# Mutational analysis of a minibinder against an XRE-family regulator

The target is a putative XRE-family transcriptional regulator from Actinomycetes, and the sequence used may be one domain of the protein. The binding site spans a loop rich in proline and glycine, neighbouring polar helices, and a more hydrophobic helical surface toward the C-terminus.

Target sequence: MADSDGGMPDLAERLDHLFRTVPRPGGRGLWSNEQASVELARQGTPMSAAYLSQLRNGKRDNPSARHLNALASLFAVPISYFFDSDTADKINNDLRLLSAIRDSDVQAIALRAHGLSPDGLASVKGIIDHIRKVEQLPDEGDPTDDVDQDPPSRPE

Starting 92-residue minibinder: SEEEEDEDEDFNEEEEEEELEEERERDKKQEKIEERVLGGPGAEKFEKLAKILYPIFYELLKDPLYSSPNAGNLMILFERFIYSIAFEILAQ

In silico complex, binder last:
Amino acid sequence: MADSDGGMPDLAERLDHLFRTVPRPGGRGLWSNEQASVELARQGTPMSAAYLSQLRNGKRDNPSARHLNALASLFAVPISYFFDSDTADKINNDLRLLSAIRDSDVQAIALRAHGLSPDGLASVKGIIDHIRKVEQLPDEGDPTDDVDQDPPSRPE
Amino acid sequence: SEEEEDEDEDFNEEEEEEELEEERERDKKQEKIEERVLGGPGAEKFEKLAKILYPIFYELLKDPLYSSPNAGNLMILFERFIYSIAFEILAQ
């Protein structure tokens, strides 16, 4: 056995992370193992709920390339998510931002902004920008039209 | 682990059954919430809310990071989260 276990310990962690963070199509909750198993079978790559559980907890660590492609497709990530640390980190940062937005008080703001005005849209954007700063996500270019070389104000 | 947990290739049957049962109970709760939120006229409200939320959060995707070769996958992920937010708003 290799000291990296010869399998994919990052696979179990990365797969379980996808199950815990990526909503199903239509946004109706997260995949359970049984729900994922049904959809994978519908898509032509059957994988039992028990097998998925074993992959997520590391009892199985060598799925076929066909199984990995099907899982990547299920969660809308490139297959490199399971192998490439830079890809995984970038996608995990996106998932963290989206999850923080979902878990914030944005729900109350969206209800109050139902029937949105331009002012309501700007307010929600400001809240999202604040969440990105609190989560220490990379600061994106300010939408001030790239006109001046104002230094980033992000501490860090 | 206490009895015959030397079956590393086999999972603990009792522990696995408990995990699957917990998932089934969560699935049942989710199904009831989905029926409450999306039943009758709720599906139209859900779609309208998701469409209102989409442009608000689309501004996040103007980040050059999202113009990478992975942009197609990120748009699908983004859509799932927008629908998830819309669903949670109506479920509360």

In the starting complex, binder helix 2 makes mostly polar contacts, helix 3 meets hydrophobic target residues, and helix 4 lies against both the loop and the helical surface. All structures and binding outcomes here come from computation, not measurement. Each design is made from, and compared with, the best one so far, called the working design.

## 1. Leu77 to Glu

For the Leu77 to Glu variant, the predicted strength of binding shrinks sharply. Leu77, on binder helix 4, nestles among target Val22, Ala76 and Leu95. Glu only grazes Ala76, and the binder shifts, loosening contacts elsewhere. A carboxylate is probably too costly to bury in this nonpolar patch. Leu77 stays.

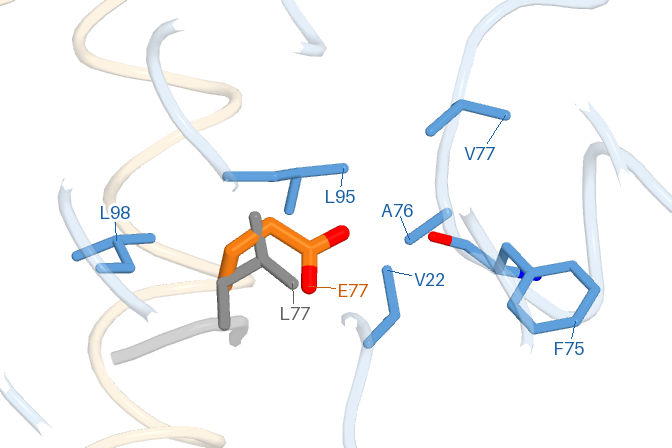
Leu77 to Glu near target Val22, Ala76 and Leu95, with the old side chain in gray, the new one in orange and target residues in blue. Only one of the repeated predictions is pictured each time, with dashes for its possible hydrogen bonds; the text follows the consensus of the predictions, so the two can differ.

## 2. Glu23 to Asp

With Glu23 changed to Asp, modelled binding deteriorates versus the working design. Glu23, on helix 2, rests against target Ser32 and Asn33, hydrogen-bonds to the Asn33 side chain and backbone, and forms a salt bridge with target Arg56. Asp keeps only faint contact with Ser32 and Asn33. It has the same charge but is one methylene shorter, which suggests that reach matters. Glu23 is retained.

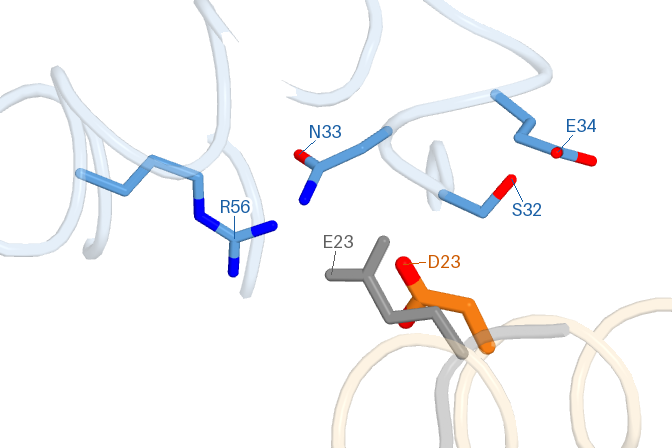
Glu23 to Asp, with target Ser32, Asn33, Glu34 and Arg56.

## 3. Phe57 to Tyr, Ser84 to Tyr and Phe87 to Glu

The variant combining Phe57 to Tyr, Ser84 to Tyr and Phe87 to Glu shows greatly reduced predicted binding. In the working design, Phe57 on helix 3 contacts target Ile101. On helix 4, Ser84 fits against target Pro23 and Gly27, while Phe87 brushes Gly27. The variant cannot be placed reliably on the target, so its contacts are unknown. Tyr84 may crowd the loop, but no mutation can be singled out, and all three are discarded.

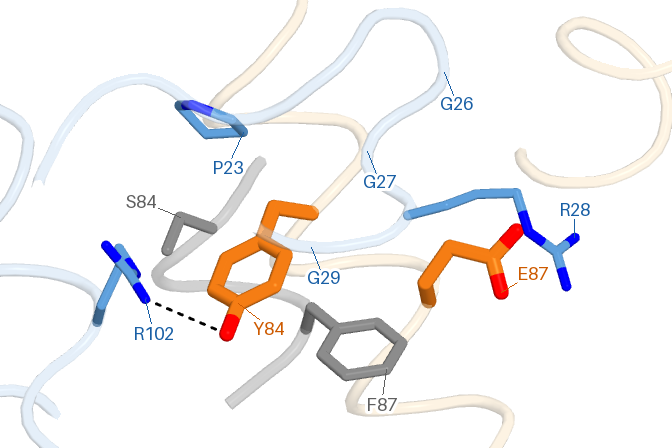
Ser84 to Tyr and Phe87 to Glu, with target Pro23, Gly26 to Gly29 and Arg102.

## 4. Glu23 to Arg

For the Glu23 to Arg variant, the computed strength of binding falls. Arg loses the hydrogen bonds to target Asn33 and the salt bridge to target Arg56, and merely skims target Ser32. The binder repositions, gaining some contacts and losing others. Arg has length but cannot accept hydrogen bonds as a carboxylate does, which plausibly explains the loss. The working design is unchanged.

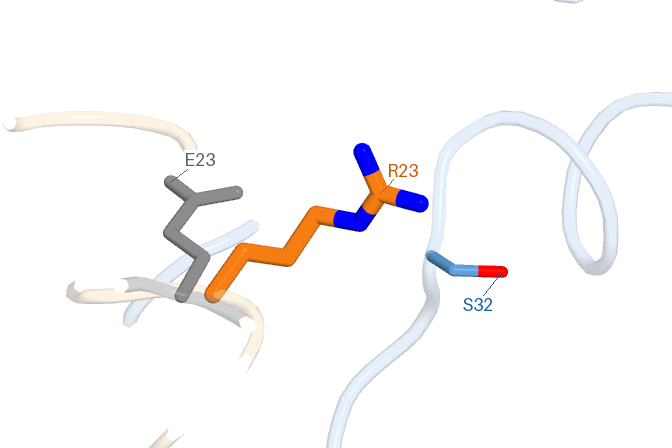
Glu23 to Arg beside target Ser32, with the old binder laid onto the new pose.

## 5. Glu23 to Lys

With Glu23 changed to Lys, predicted binding deteriorates severely. No dependable binding arrangement emerges. Together with Asp and Arg, this suggests that the site by target Ser32 and Asn33 needs both the length and the acidic group of Glu, although it does not explain why Lys fares worse than Arg. Lys23 is dropped.

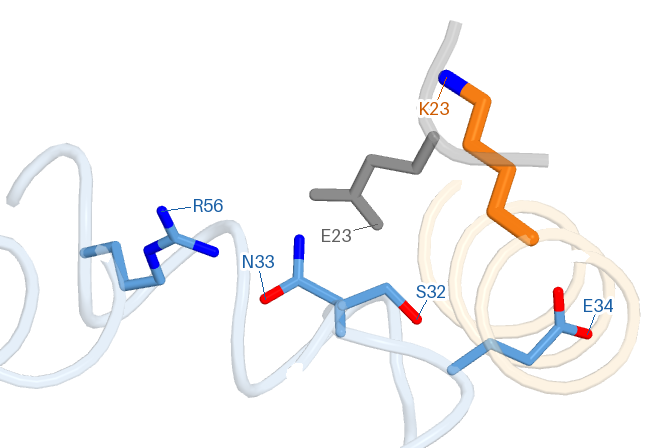
Glu23 to Lys, with the variant laid onto the earlier design's pose beside target Ser32, Asn33, Glu34 and Arg56.

## 6. Arg80 to Asp

The Arg80 to Asp variant shows reduced binding in the model. Arg80, on helix 4, lies along target Pro23, Arg24 and Pro25 and hydrogen-bonds to the backbones of target Pro23 and Leu74. Asp contacts Pro25 and bonds to the target Gly26 backbone instead, and the pose moves. The long guanidinium-tipped side chain appears to bridge backbone carbonyls on separate target segments, which a short acid cannot do. Arg80 stays.

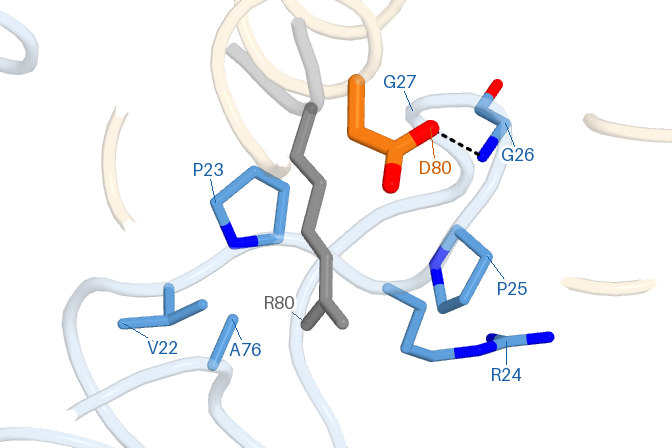
Arg80 to Asp, with target Val22 to Gly27 and Ala76.

## 7. Leu60 to Ile

For the Leu60 to Ile variant, the predicted strength of binding persists. Leu60, on helix 3, only brushes target Leu97, and Ile has no consistent partner. As the binder shifts, its Pro64 meets target Leu97 and its Ser68 hydrogen-bonds to target Asp94, while its Glu23 loses the salt bridge to target Arg56. These changes may offset one another. With no clear gain, Leu60 is kept.

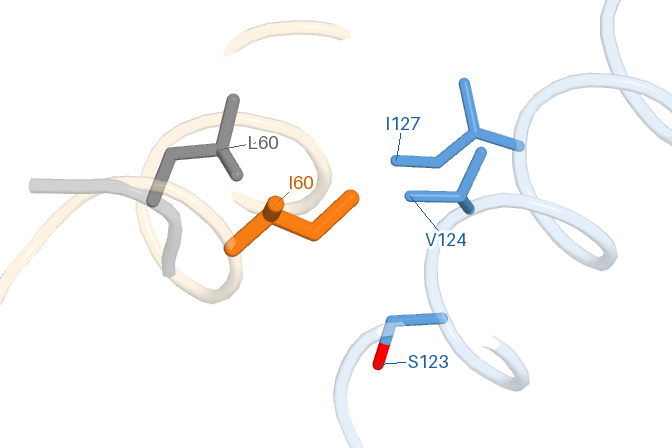
Leu60 to Ile near target Ser123, Val124 and Ile127, with the old binder laid onto the new pose.

## 8. Ile52 to Lys

With Ile52 changed to Lys, modelled binding improves over the working design. This helix 3 position is peripheral: Ile grazes target Leu116, and Lys grazes target His114. The pose adjusts, bringing binder Asn70 against target Pro78 and drawing binder Leu77 away from target Leu95. Lys may suit a partly exposed position better, but the contacts do not clearly explain the gain. Lys52 enters the working design.

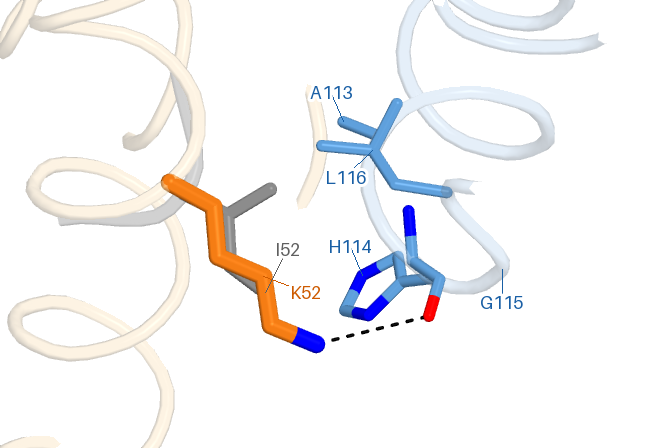
Ile52 to Lys, with target Ala113, His114, Gly115 and Leu116.

## 9. Glu88 to Gln

The Glu88 to Gln variant shows essentially unchanged predicted binding. Glu88, on helix 4, rests against target Arg102 but also lies near the like-charged target Asp103. Gln keeps the Arg102 contact, while binder Phe11 parts from target Gln54. Removing the charge may relieve repulsion and sacrifice attraction in similar measure. Glu88 remains.

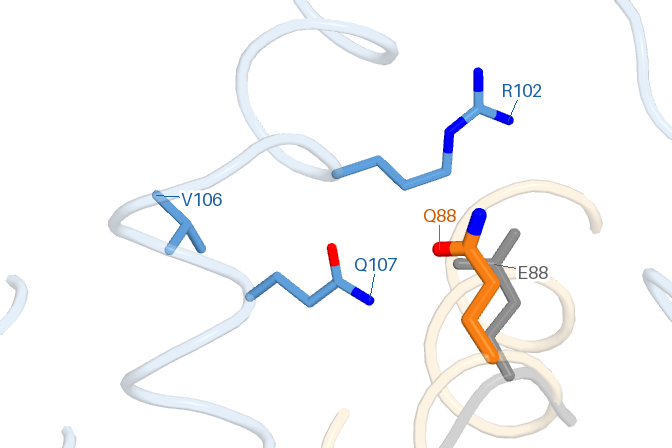
Glu88 to Gln, with target Arg102, Val106 and Gln107.

## 10. Leu53 to Phe

For the Leu53 to Phe variant, the expected strength of binding shrinks. Leu53, on helix 3, has no stable target contact, whereas Phe reaches target Leu111. Binder Phe78 also gains contact with target Leu98, but binder Leu61 and Phe81 lose target Ile101 and Ser99, respectively. The larger ring may disturb neighbouring packing by more than its new contact is worth. Leu53 is retained.

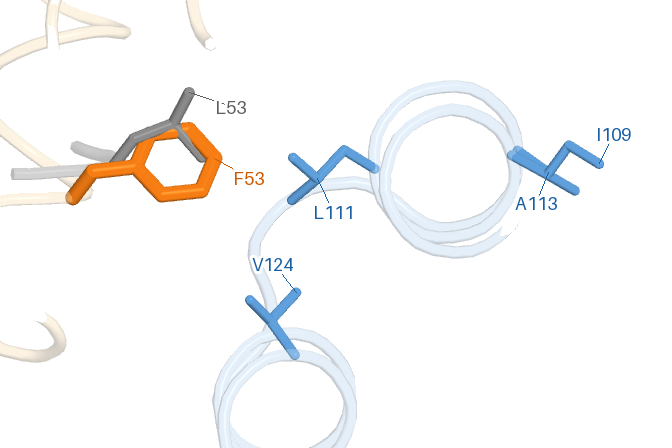
Leu53 to Phe, with target Ile109, Leu111, Ala113 and Val124.

## 11. Asn70 to His

With Asn70 changed to His, computed binding improves. Asn70, in the loop between helices 3 and 4, touches target Pro78. His instead lies against target Thr87 and Ile91, and binder Asn73 gains a hydrogen bond to the target Ala76 backbone. The imidazole ring probably offers a broader packing surface while remaining polar enough for the interface edge. His70 is carried forward.

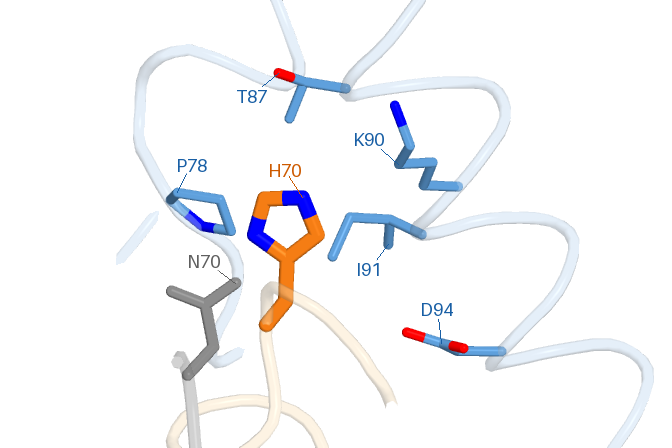
Asn70 to His, with target Pro78, Thr87, Lys90, Ile91 and Asp94.

## 12. Pro69 to Glu

The Pro69 to Glu variant shows much weaker predicted binding. Pro69, in the same loop, sits against target Lys90. Despite its complementary charge, Glu makes no lasting target contact. The binder shifts, and its Ser68 loses a hydrogen bond to target Asp94, although its Leu77 regains target Leu95. Proline's rigidity may help position the loop in this sequence context. The mutation is not adopted.

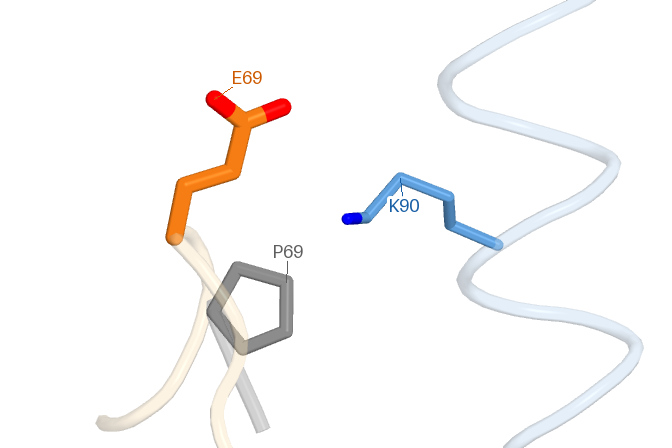
Pro69 to Glu beside target Lys90.

## 13. Pro64 to Tyr, Pro69 to Glu and Asn73 to Gln

For the variant combining Pro64 to Tyr, Pro69 to Glu and Asn73 to Gln, the predicted strength of binding grows. On helix 3, Pro64 contacts target Leu97, and Tyr keeps that contact while adding packing and a hydrogen bond with target Asp94. Glu69 only skims target Lys90. On helix 4, Gln73 preserves the contacts of Asn with target Ala76, Val77 and Pro78 but lacks its backbone hydrogen bond.

Elsewhere, binder Glu23 gains a hydrogen bond to the target Glu34 backbone, while binder Ser68 and His70 lose target Asp94 and Ile91, respectively. Tyr64 could be replacing the support from Ser68, but its contribution is not isolated. Glu69 was unfavorable alone, so its effect is either outweighed or altered here. All three mutations join the working design.

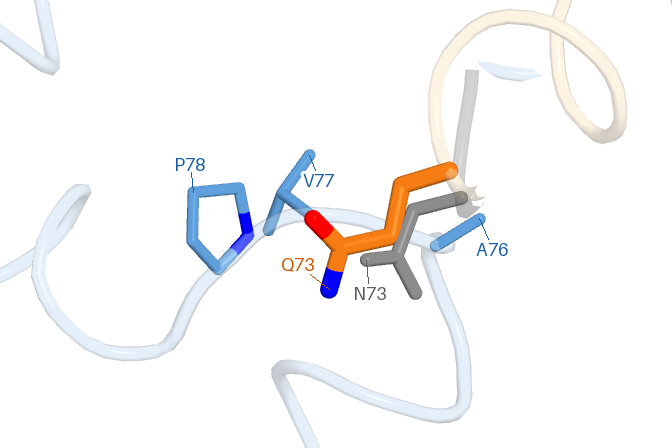
Asn73 to Gln beside target Ala76, Val77 and Pro78, with the old binder laid onto the new pose.

## 14. Phe46 to Ser, Leu61 to Ile and Arg80 to Lys

With Phe46 to Ser, Leu61 to Ile and Arg80 to Lys together, modelled binding deteriorates. On helix 3, Ser46 gives up a faint contact with target Gly26, and Ile61, like Leu, only brushes the region of target Leu97 and Ile101. Lys80 still touches target Pro23 but loses target Arg24, Pro25 and the backbone hydrogen bonds. This echoes the Asp80 result and suggests that positive charge alone is insufficient, although the other mutations may contribute. None is kept.

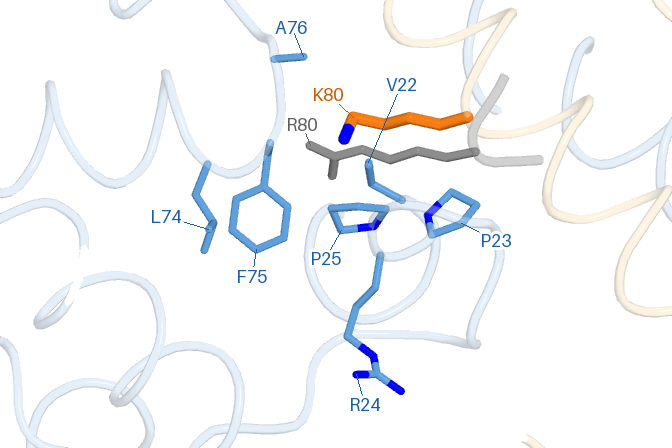
Arg80 to Lys, with target Val22 to Pro25 and Leu74 to Ala76.

## 15. Phe11 to Leu, Glu16 to Leu and Gln73 to His

The variant combining Phe11 to Leu, Glu16 to Leu and Gln73 to His shows about the same predicted binding. Neither residue at loop position 11 engages the target consistently. On helix 2, Leu16 trades a hydrogen bond to target Ser53 for contact with target Ala50. His73 holds target Ala76, Val77 and Pro78 and restores the Ala76 backbone hydrogen bond, while binder Ser84 loses its bond to target Arg102. Gains and losses may cancel, and the working design stands.

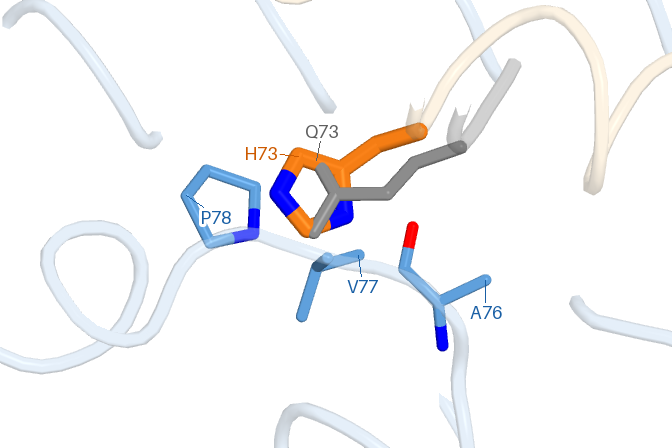
Gln73 to His, with target Ala76, Val77 and Pro78.

## 16. Asp6 to Gly, Glu23 to Gly and Tyr83 to Phe

For the variant combining Asp6 to Gly, Glu23 to Gly and Tyr83 to Phe, the computed strength of binding declines. Position 6, on helix 1, has no regular target contact either way, and Phe83 on helix 4 meets target Gly26 as Tyr does. Gly23 abandons the contacts with target Ser32, Asn33 and Glu34 and may also destabilize helix 2. It is the likeliest cause given the earlier substitutions there, though it is not tested alone. All three mutations are discarded.

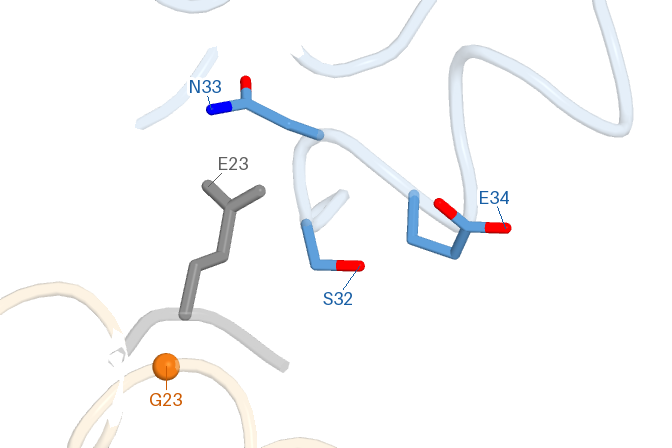
Glu23 to Gly, with target Ser32, Asn33 and Glu34.

## Final design and what the target favors

The best overall is design 13, which carries Ile52 to Lys, Pro64 to Tyr, Pro69 to Glu, Asn70 to His and Asn73 to Gln. Its interface is modelled with confidence, and its predicted binding is far better than that of the starting design.

Final sequence: SEEEEDEDEDFNEEEEEEELEEERERDKKQEKIEERVLGGPGAEKFEKLAKKLYPIFYELLKDYLYSSEHAGQLMILFERFIYSIAFEILAQ

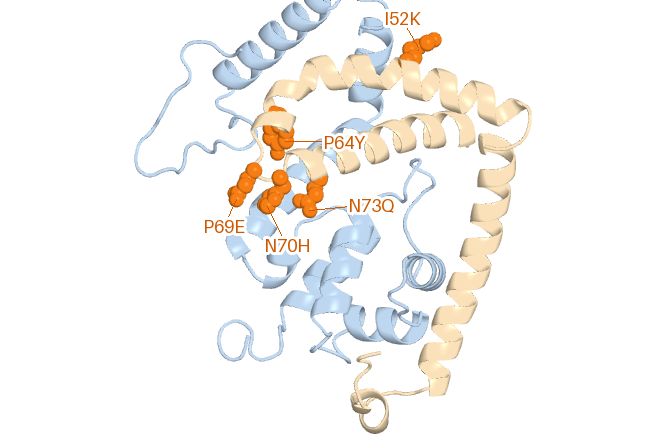
The whole final complex, with the target in pale blue, the binder in pale orange and side chains that differ from the start as orange spheres.

The predictions favor a hydrophobic centre held by precisely placed polar groups. Binder position 77 suits a nonpolar side chain such as Leu against target Val22, Ala76 and Leu95. Position 80 favors Arg, which reaches the backbones of target Pro23 and Leu74. Position 23 favors Glu, apparently for its fit with target Ser32 and Asn33, since the Arg56 salt bridge is absent from the final model. Binder Phe57, Phe78, Phe81 and Ile85 extend the hydrophobic contact over the helical surface, though none is tested alone.

Around this centre, the predictions favor Lys52 near target His114 and His70 in the loop, which ends up against target Pro78. Tyr64 beside target Asp94 and Leu97 is supported only in combination with Glu69 and Gln73. Positions 60 and 88 tolerate the conservative changes tried. The models argue against an acid at 77, shorter or basic side chains at 23, replacing Arg80, enlarging Leu53 to Phe, and exchanging Pro69 for Glu on its own.